# Mutating an antibody Fv against the resolvase RusA

The target is the prophage-encoded Holliday junction resolvase RusA from Brevibacterium: MTELIVDIHKDMWQTANDRTHWARKAKRTKAVRLLANMTARSQKLTVPTPCIAIAQIGYLAADKSRVDVDNAQPTLKAVIDGITDAGAWADDDSKSVGEISYRRGPRSPVKDHYRIHLKFIDQHVPF

Starting Fv (heavy chain H:, light chain L:, each numbered sequentially; unprefixed residues are the target's): VH: EVQLQQSGAELVKPGASVKLSCTASGFTDTYGNFHWVKQRPEQGLEWIGRIQLSNGNTRYDPKFQGKATITADTSSNSAYLQVSSLTSEDTAVYYCARSSPNTHALDYWGQGTSVTVSS VL: DIQMTQTTSSLSASLGDRVTISCRASQDREILVNWYQQKPDGTVKLLIYYGWFLQSGVPSRFSGSGSGTDYSLTISNLEQEDVATYFCQQSFTLPLTFGGGTKLEIK

Modelled complex:
């Protein structure tokens, strides 16, 4: 199973409800996108296409993360864009991962960081 | 309190090897990275390489490939730098530093270890 | 490999001044840039990470900016404790590379 783990410092984390000034949001988005690009390249990530993607979100506080799962979408979008920038898709069809299942994962094991753990399930049926 | 404590100064002869140590305290995670950085007298900083604590994987600047070896001992929360075939070019202060997993911002630094290579 | 260049190796300024230290990347693309302070005693600490984010415990008079190939560190209201050498560092690709440093002195 193909996986990517991106640990994102709380200063760069965004939610759909984030009311921060647009310039600060843009800086956070850019940083996450670059971080995901770097992470994908450093492990030589190749994601099968077509695939199903599951995003497990590791939050700082266990009880809080259930309410915020769908609010992770801006940060996850930046991660997906970074994977795309890294050229990690096995085929030139990034649409096969445009819809991603979101789940609360285990509490993040890294201090002051949220965790996005992406799991990609190959939809290519072997013969 | 988070702290990186490095081993003491070394005076060594050309051709020998030296092994420097760095011990972390106050960290609660096992997913961080140790980095080693070289600074020659009155010169800038050079990244040598890093080891990921979670899996033991290392990466080096090509300039140090074969010259430097980075290892770690997770049970003692320590990292080591061995520099082999020492020459006068290896006379430097060697810093250890930490980063979070998959980041390369060096957010904690040790005090540095001076290595002097003298004939 | 991405090389980082700080063309100004030394800089003198007065207390209270606003100082800008520049850093240029060898590739024309967005990258992750960090800034470090090395005190005369050799102590090194992170000031700014990923171009703009202030490290915890660092005074707000420090700020980072830039994009593409050009990045800078700004120190407003210069204080005596800011006497140090400042290094930029790209963290986007391995090997990690530092600028040559800019030594800041108080007149």
């Amino acid at each position: 199973m193909t996986e990517l783990i991106v640990d994102i410092h709380k200063d760069m984390w965004q939610t759909a409800n984030d009311r921060t000034h647009w310039a600060r949001k843009a800086k956070r988005t850019k940083a996450v996108r670059l971080l995901a690009n770097m992470t994908a390249r450093s492990q030589k990530l190749t994601v099968p296409t077509p695939c199903i993607a599951i995003a497990q979100i590791g939050y700082l506080a266990a009880d809080k993360s259930r309410v915020d799962v769908d609010n992770a979408q801006p940060t996850l979008k930046a991660v997906i864009d970074g994977i795309t920038d890294a050229g990690a898709w096995a085929d030139d069809d990034s649409k096969s991962v445009g819809e991603i299942s979101y789940r609360r994962g285990p509490r993040s094991p890294v201090k002051d960081h949220y965790r996005i753990h992406l799991k990609f399930i190959d939809q290519h049926v072997p013969f | 309190e988070v702290q990186l404590q490095q081993s003491g100064a070394e005076l060594v002869k050309p051709g020998a090897s030296v092994k420097l140590s760095c011990t972390a305290s106050g960290f609660t995670d096992t997913y961080g990275n140790f980095h080693w950085v070289k600074q020659r007298p009155e010169q800038g900083l050079e990244w040598i390489g890093r080891i990921q604590l979670s899996n033991g994987n290392t990466r080096y600047d090509p300039k140090f490939q074969g010259k430097a070896t980075i290892t770690a001992d997770t049970s003692s929360n320590s990292a080591y730098l061995q520099v082999s075939s020492l020459t006068s070019e290896d006379t430097a202060v060697y810093y250890c530093a930490r980063s979070s997993p998959n980041t390369h911002a060096l957010d904690y630094w040790g005090q540095g270890t001076s290595v002097t290579v003298s004939s | 490999d991405i090389q980082m260049t700080q063309t100004t190796s030394s800089l003198s300024a007065s207390l209270g001044d606003r100082v800008t230290i520049s850093c240029r990347a060898s590739q024309d693309r967005e990258i992750l840039v960090n800034w470090y302070q090395q005190k005369p005693d050799g102590t090194v600490k992170l000031l700014i990470y990923y171009g703009w984010f202030l490290q915890s415990g660092v005074p707000s008079r420090f700020s980072g900016s830039g994009s593409g190939t050009d990045y800078s560190l700004t120190i407003s209201n210069l204080e005596q404790e800011d006497v140090a050498t400042y290094f930029c560092q790209q963290s986007f690709t391995l090997p990690l590379t530092f600028g040559g440093g800019t030594k800041l002195e108080i007149k």

All structures here are computer models, and every effect on binding is predicted from them rather than measured.

## Step 1: H:T103D, L:E30I and L:T93Y

With H:T103D, L:E30I and L:T93Y, predicted affinity decreases sharply. In the parent, L:E30 forms a salt bridge with K30 and rests against L34, while H:T103 grazes D7, L35 and M38, and L:T93 grazes R41. Isoleucine cannot keep the bridge, and an aspartate near D7 may be repelled, but the variant has no reliable pose to confirm either explanation.

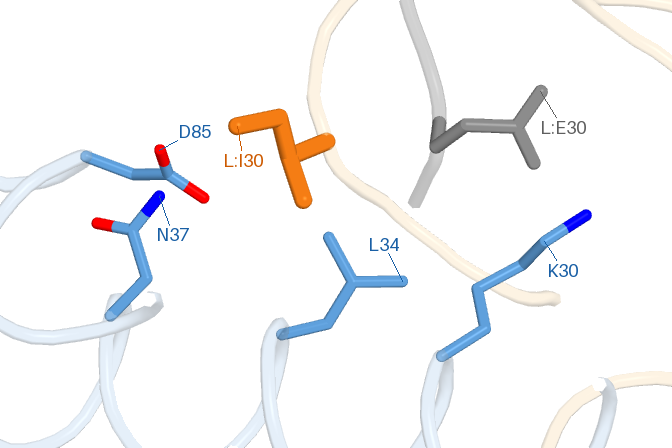
L:E30I overlaid on the parent's pose near K30, L34, N37 and D85, with the old side chain gray, the new one orange and target residues blue. Dashes in these pictures mark polar contacts in a single prediction; a bond that most other predictions lack is treated as absent in the text.

## Step 2: H:S100R, L:Y49H and L:F92Y

Combining H:S100R, L:Y49H and L:F92Y sends computed binding far down. Originally, H:S100 sits lightly against V110 and H113, framework residue L:Y49 hydrogen-bonds to H9 and D11, and L:F92 lies against L34, N37, M38 and R41. Arginine's bulk or the altered rings could disturb these contacts, though the uncertain model singles out none.

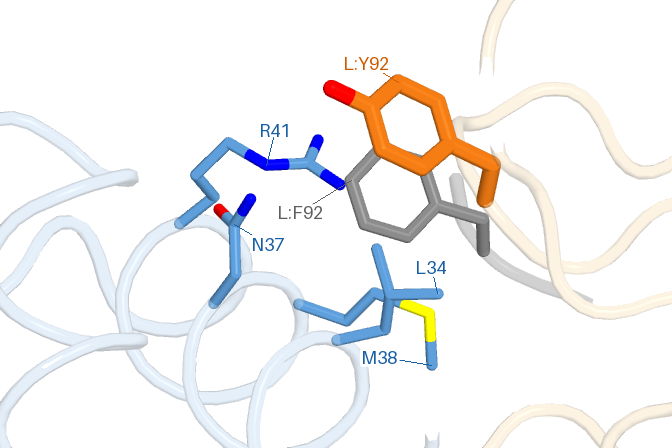
L:F92Y beside L34, N37, M38 and R41.

## Step 3: L:E30F

L:E30F alone is expected to be a much weaker binder. This CDR-L1 mutation removes the charge that pairs with K30, and the model finds no dependable placement for the Fv. The starting design may rely on that salt bridge to hold its pose.

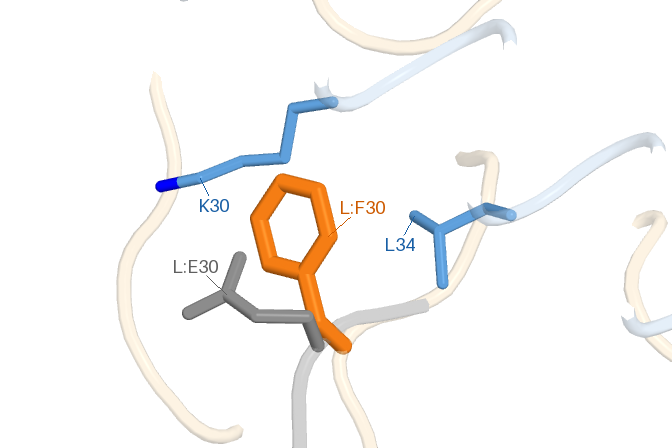
L:E30F beside K30 and L34.

## Step 4: H:N102G

H:N102G, in CDR-H3, increases predicted affinity and becomes the parent. Asparagine hydrogen-bonds to the backbone of D7 and touches T39. Glycine uses its own backbone to bond with D7, including main chain to main chain. Having no side chain probably lets the loop approach this target strand more closely.

The pose also shifts. H:D29 gains a salt bridge with R115 and contact with P109, and H:Y31 reaches I5. Meanwhile H:P101 leaves V110, L:W52 leaves K30, and L:Y49 loses its bond to D11.

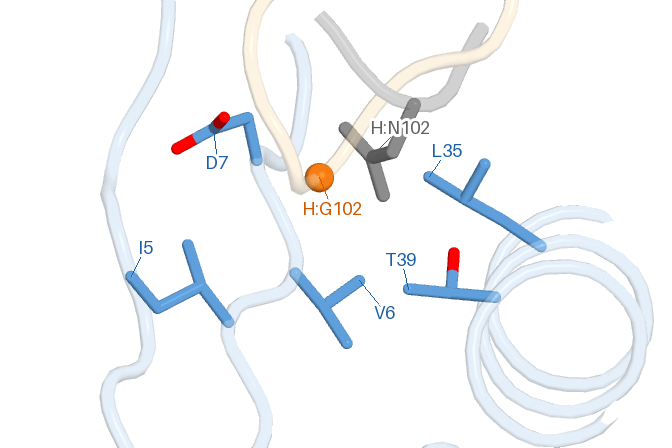
H:N102G with I5, V6, D7, L35 and T39.

## Step 5: L:L32F

Computed binding holds steady with L:L32F, so the parent stays. Leucine already covers L34, L35 and M38 on a target helix, and the larger ring adds A31. That gain may be offset elsewhere, as L:Y49 loses its bond to H9, L:Y50 leaves M12 and L:S56 leaves K111.

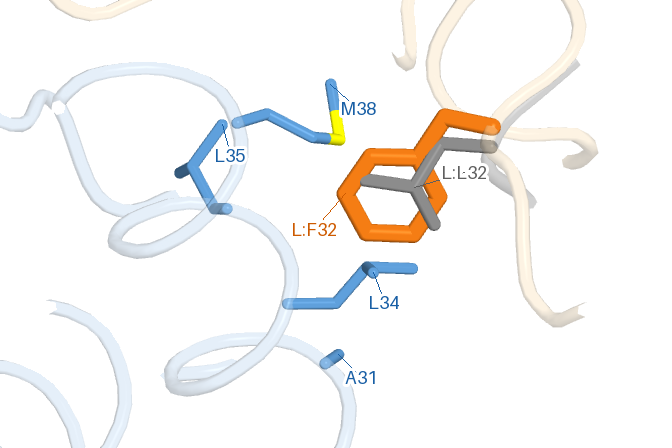
L:L32F with A31, L34, L35 and M38.

## Step 6: H:N33Y

H:N33Y leaves predicted affinity essentially unchanged and is not kept. Neither side chain at this CDR-H1 position makes lasting contact with RusA, so the added ring has no evident partner. Elsewhere, H:F27 picks up P109 while H:R59 lets go of K44.

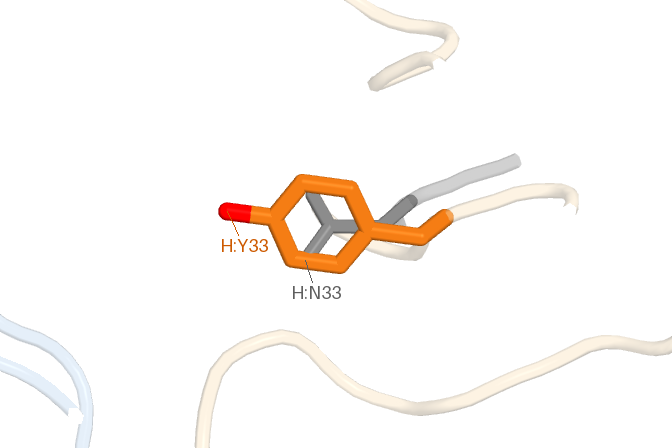
H:N33Y, with no target residue near enough to draw.

## Step 7: H:A105F, L:E30F and L:L32F

The variant carrying H:A105F, L:E30F and L:L32F is expected to be a stronger binder, and all three are carried forward. L:F30 trades the K30 salt bridge for packing against L34, while L:F32 covers A31, L34, L35 and M38. H:F105 just reaches H113, where alanine had no stable contact. H:R50 gains a hydrogen bond to S42, although the bonds from H:S100 to D7 and L:Y49 to H9 disappear.

Alone, L:E30F was very damaging in the starting design and L:L32F was neutral in this parent. The neighboring rings may work together on the hydrophobic helix face, or the pose adopted in step 4 may need the salt bridge less. H:A105F could also contribute.

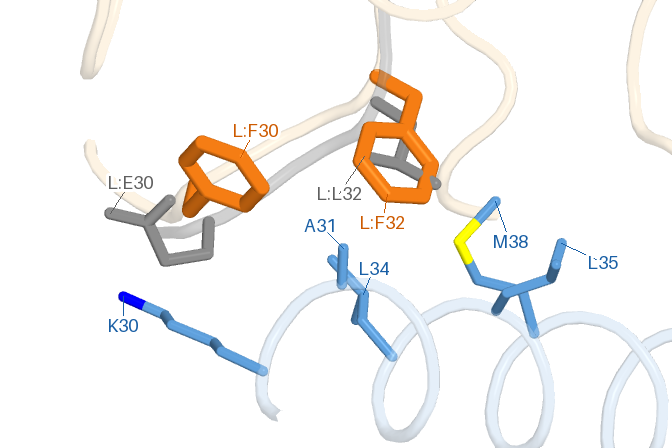
L:L32F and L:E30F with K30, A31, L34, L35 and M38.

## Step 8: H:S100A, H:G102E and L:F92V

Predicted affinity decreases greatly under H:S100A, H:G102E and L:F92V. The pose moves, and H:E102 bonds to S42 in place of glycine's backbone pairing with D7. L:V92 only brushes M38, whereas phenylalanine covered L34 and M38 and bonded to R41 through its backbone. H:A100 settles against H113.

The contacts of H:D29 with R115, H:Y31 with I5 and H:R50 with the S42 backbone are also lost. Renewed bonds from L:Y49 to H9 and D11, and contact between L:F32 and K30, apparently cannot compensate.

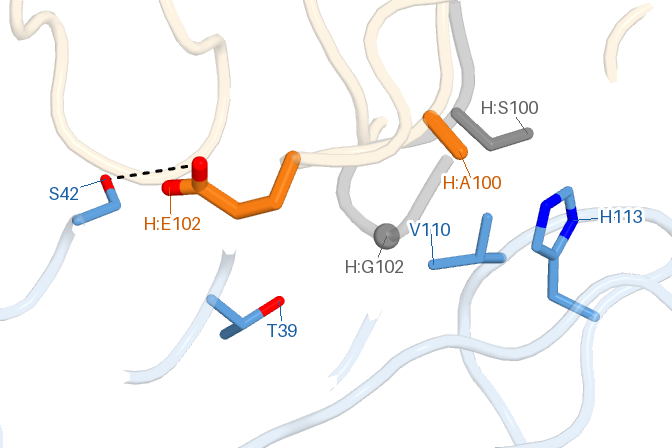
H:G102E and H:S100A with T39, S42, V110 and H113, the parent overlaid on the new pose.

## Step 9: H:D29S, H:Y31L and H:R50Y

Together, H:D29S, H:Y31L and H:R50Y make computed binding go steeply down. They replace the salt-bridge partner of R115, a ring lying on I5 and H117, and the arginine that bonds to S42. Losing polar anchors on separate loops is a plausible cause, but no trustworthy pose emerges.

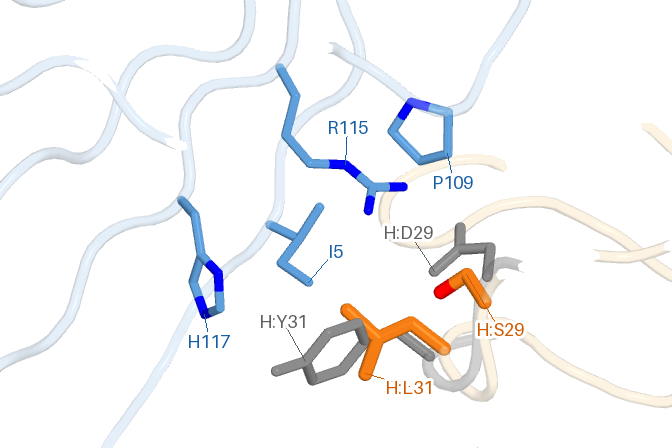
H:D29S and H:Y31L overlaid on the parent's pose near I5, P109, R115 and H117.

## Step 10: L:W52D, L:F53I and L:T93D

Computed binding goes up with L:W52D, L:F53I and L:T93D, making this the new parent. In CDR-L3, L:D93 turns threonine's hydrogen bond with R41 into a salt bridge. In CDR-L2, L:I53 keeps contact with H9 but gives up D11 and M12, and neither tryptophan nor aspartate at L:52 engages the target steadily. The new charge pair is the likeliest benefit, though it is not tested alone.

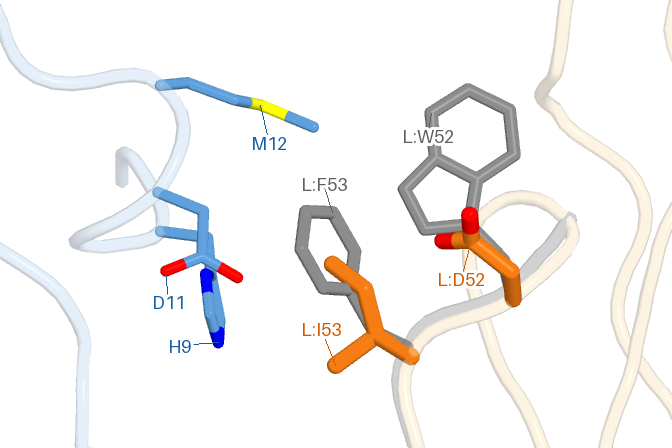
L:F53I and L:W52D with H9, D11 and M12.

## Step 11: H:D29F, H:R59Q and L:Y50W

A far weaker binder is expected from H:D29F, H:R59Q and L:Y50W. Phenylalanine cannot form a salt bridge with R115. Glutamine may fall short of the R41 and S42 backbone that H:R59 bonds to, even though it removes a positive charge near K44. Tryptophan could crowd M12, where L:Y50 rests. The variant's pose is too uncertain to check these ideas.

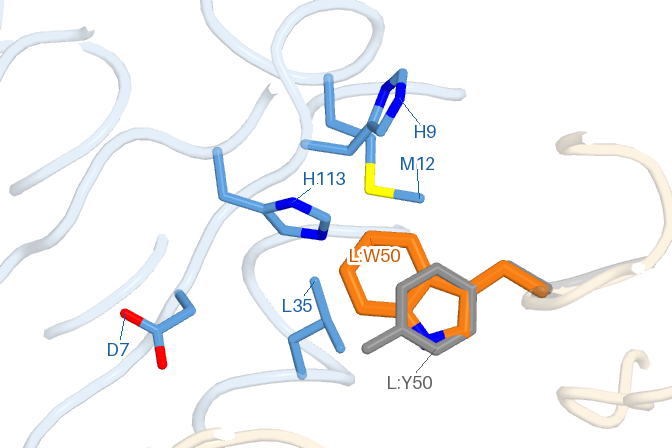
L:Y50W overlaid on the parent's pose near D7, H9, M12, L35 and H113.

## Step 12: H:N57T, H:G102D and L:D93E

H:N57T, H:G102D and L:D93E bring a large decrease in predicted affinity. H:N57 only skims Q43, and L:E93 keeps the charge suited to R41, albeit with a longer reach. Suspicion therefore falls on H:D102, which adds bulk and negative charge where glycine meets the acidic D7. This fits step 8, but remains an inference without a reliable pose.

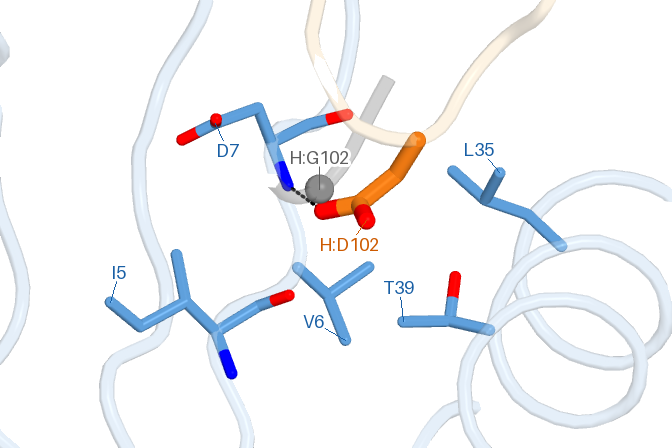
H:G102D with I5, V6, D7, L35 and T39.

## Step 13: H:D29Y, H:S100E and L:F30Q

With H:D29Y, H:S100E and L:F30Q, computed binding goes down heavily. R115 again loses its charged partner, glutamate replaces a serine close to D7, and polar glutamine replaces the ring that now lies along K30, A31 and L34. Any of these could matter, and the model yields no convincing complex.

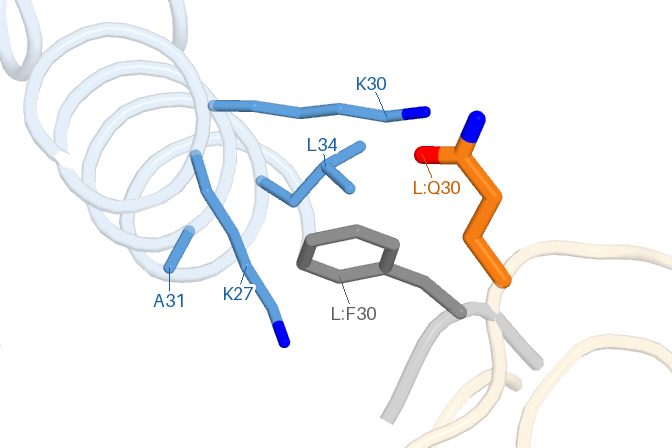
L:F30Q overlaid on the parent's pose near K27, K30, A31 and L34.

## Step 14: L:Y49F

L:Y49F is expected to bind about as well as the parent, which is retained. Both rings lie against H9 and H113. The tyrosine no longer makes its early hydrogen bonds, so its hydroxyl appears dispensable.

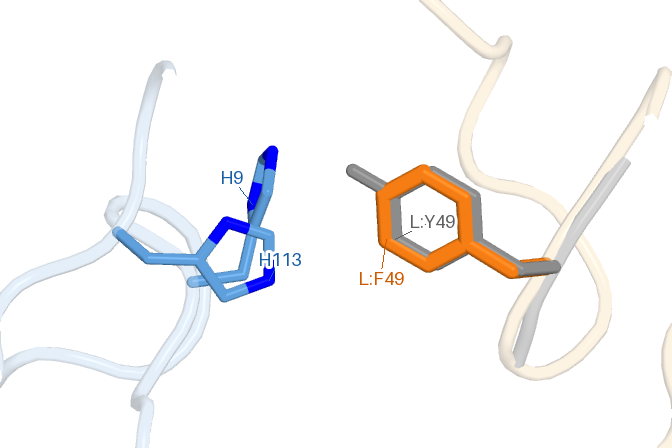
L:Y49F beside H9 and H113.

## Step 15: H:Y31I

Predicted affinity scarcely moves with H:Y31I, and tyrosine stays. Isoleucine gives up the packing against I5 and H117 without finding another stable contact. A visible contact, it seems, need not contribute much.

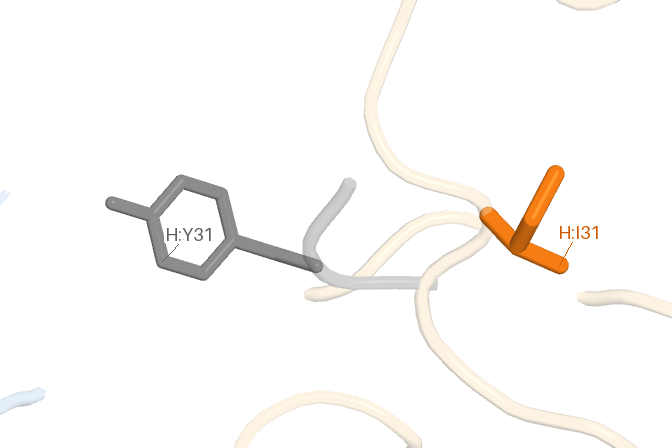
H:Y31I with the parent overlaid on the new pose and no target residue near enough to draw.

## What the predictions favor against RusA

The best design comes from step 10 and carries H:N102G, H:A105F, L:E30F, L:L32F, L:W52D, L:F53I and L:T93D. Its modelled interface is confident, and it is expected to bind far more strongly than the starting Fv.

Final sequence: VH: EVQLQQSGAELVKPGASVKLSCTASGFTDTYGNFHWVKQRPEQGLEWIGRIQLSNGNTRYDPKFQGKATITADTSSNSAYLQVSSLTSEDTAVYYCARSSPGTHFLDYWGQGTSVTVSS VL: DIQMTQTTSSLSASLGDRVTISCRASQDRFIFVNWYQQKPDGTVKLLIYYGDILQSGVPSRFSGSGSGTDYSLTISNLEQEDVATYFCQQSFDLPLTFGGGTKLEIK

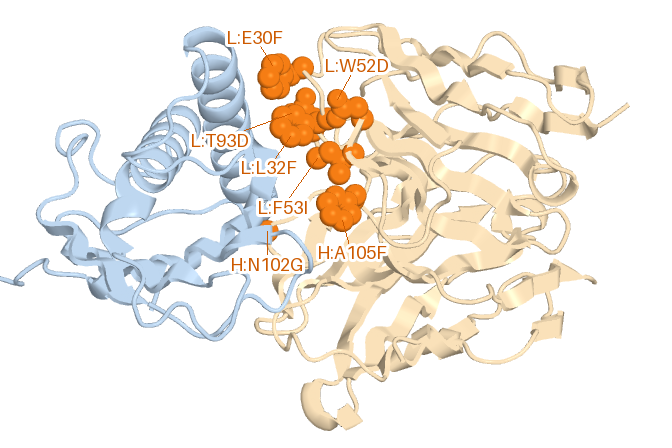
The final complex, with RusA pale blue, the Fv pale orange and side chains that differ from the start as orange spheres.

The predictions most clearly favor glycine at H:102, whose backbone pairs with D7; this is the only gain isolated by a single mutation. They also favor aromatic cover of the helix face around A31, L34, L35 and M38, supplied by L:F30, L:F32 and L:F92 with H:H104 alongside. L:F30 is favored only in the later combination.

Around this core, the preferred models place aspartates at H:29 and L:93 opposite R115 and R41, and arginines at H:50 and H:59 to bond with S42 and the nearby backbone. Either tyrosine or phenylalanine serves at L:49, while H:31 and H:33 tolerate the substitutions tried singly.

The predictions argue against acidic side chains at H:100, H:102 or H:103 near D7, removing the charge at H:29, and shrinking L:F92. Each of these warnings rests on combined mutations, so the blame on any one position is provisional.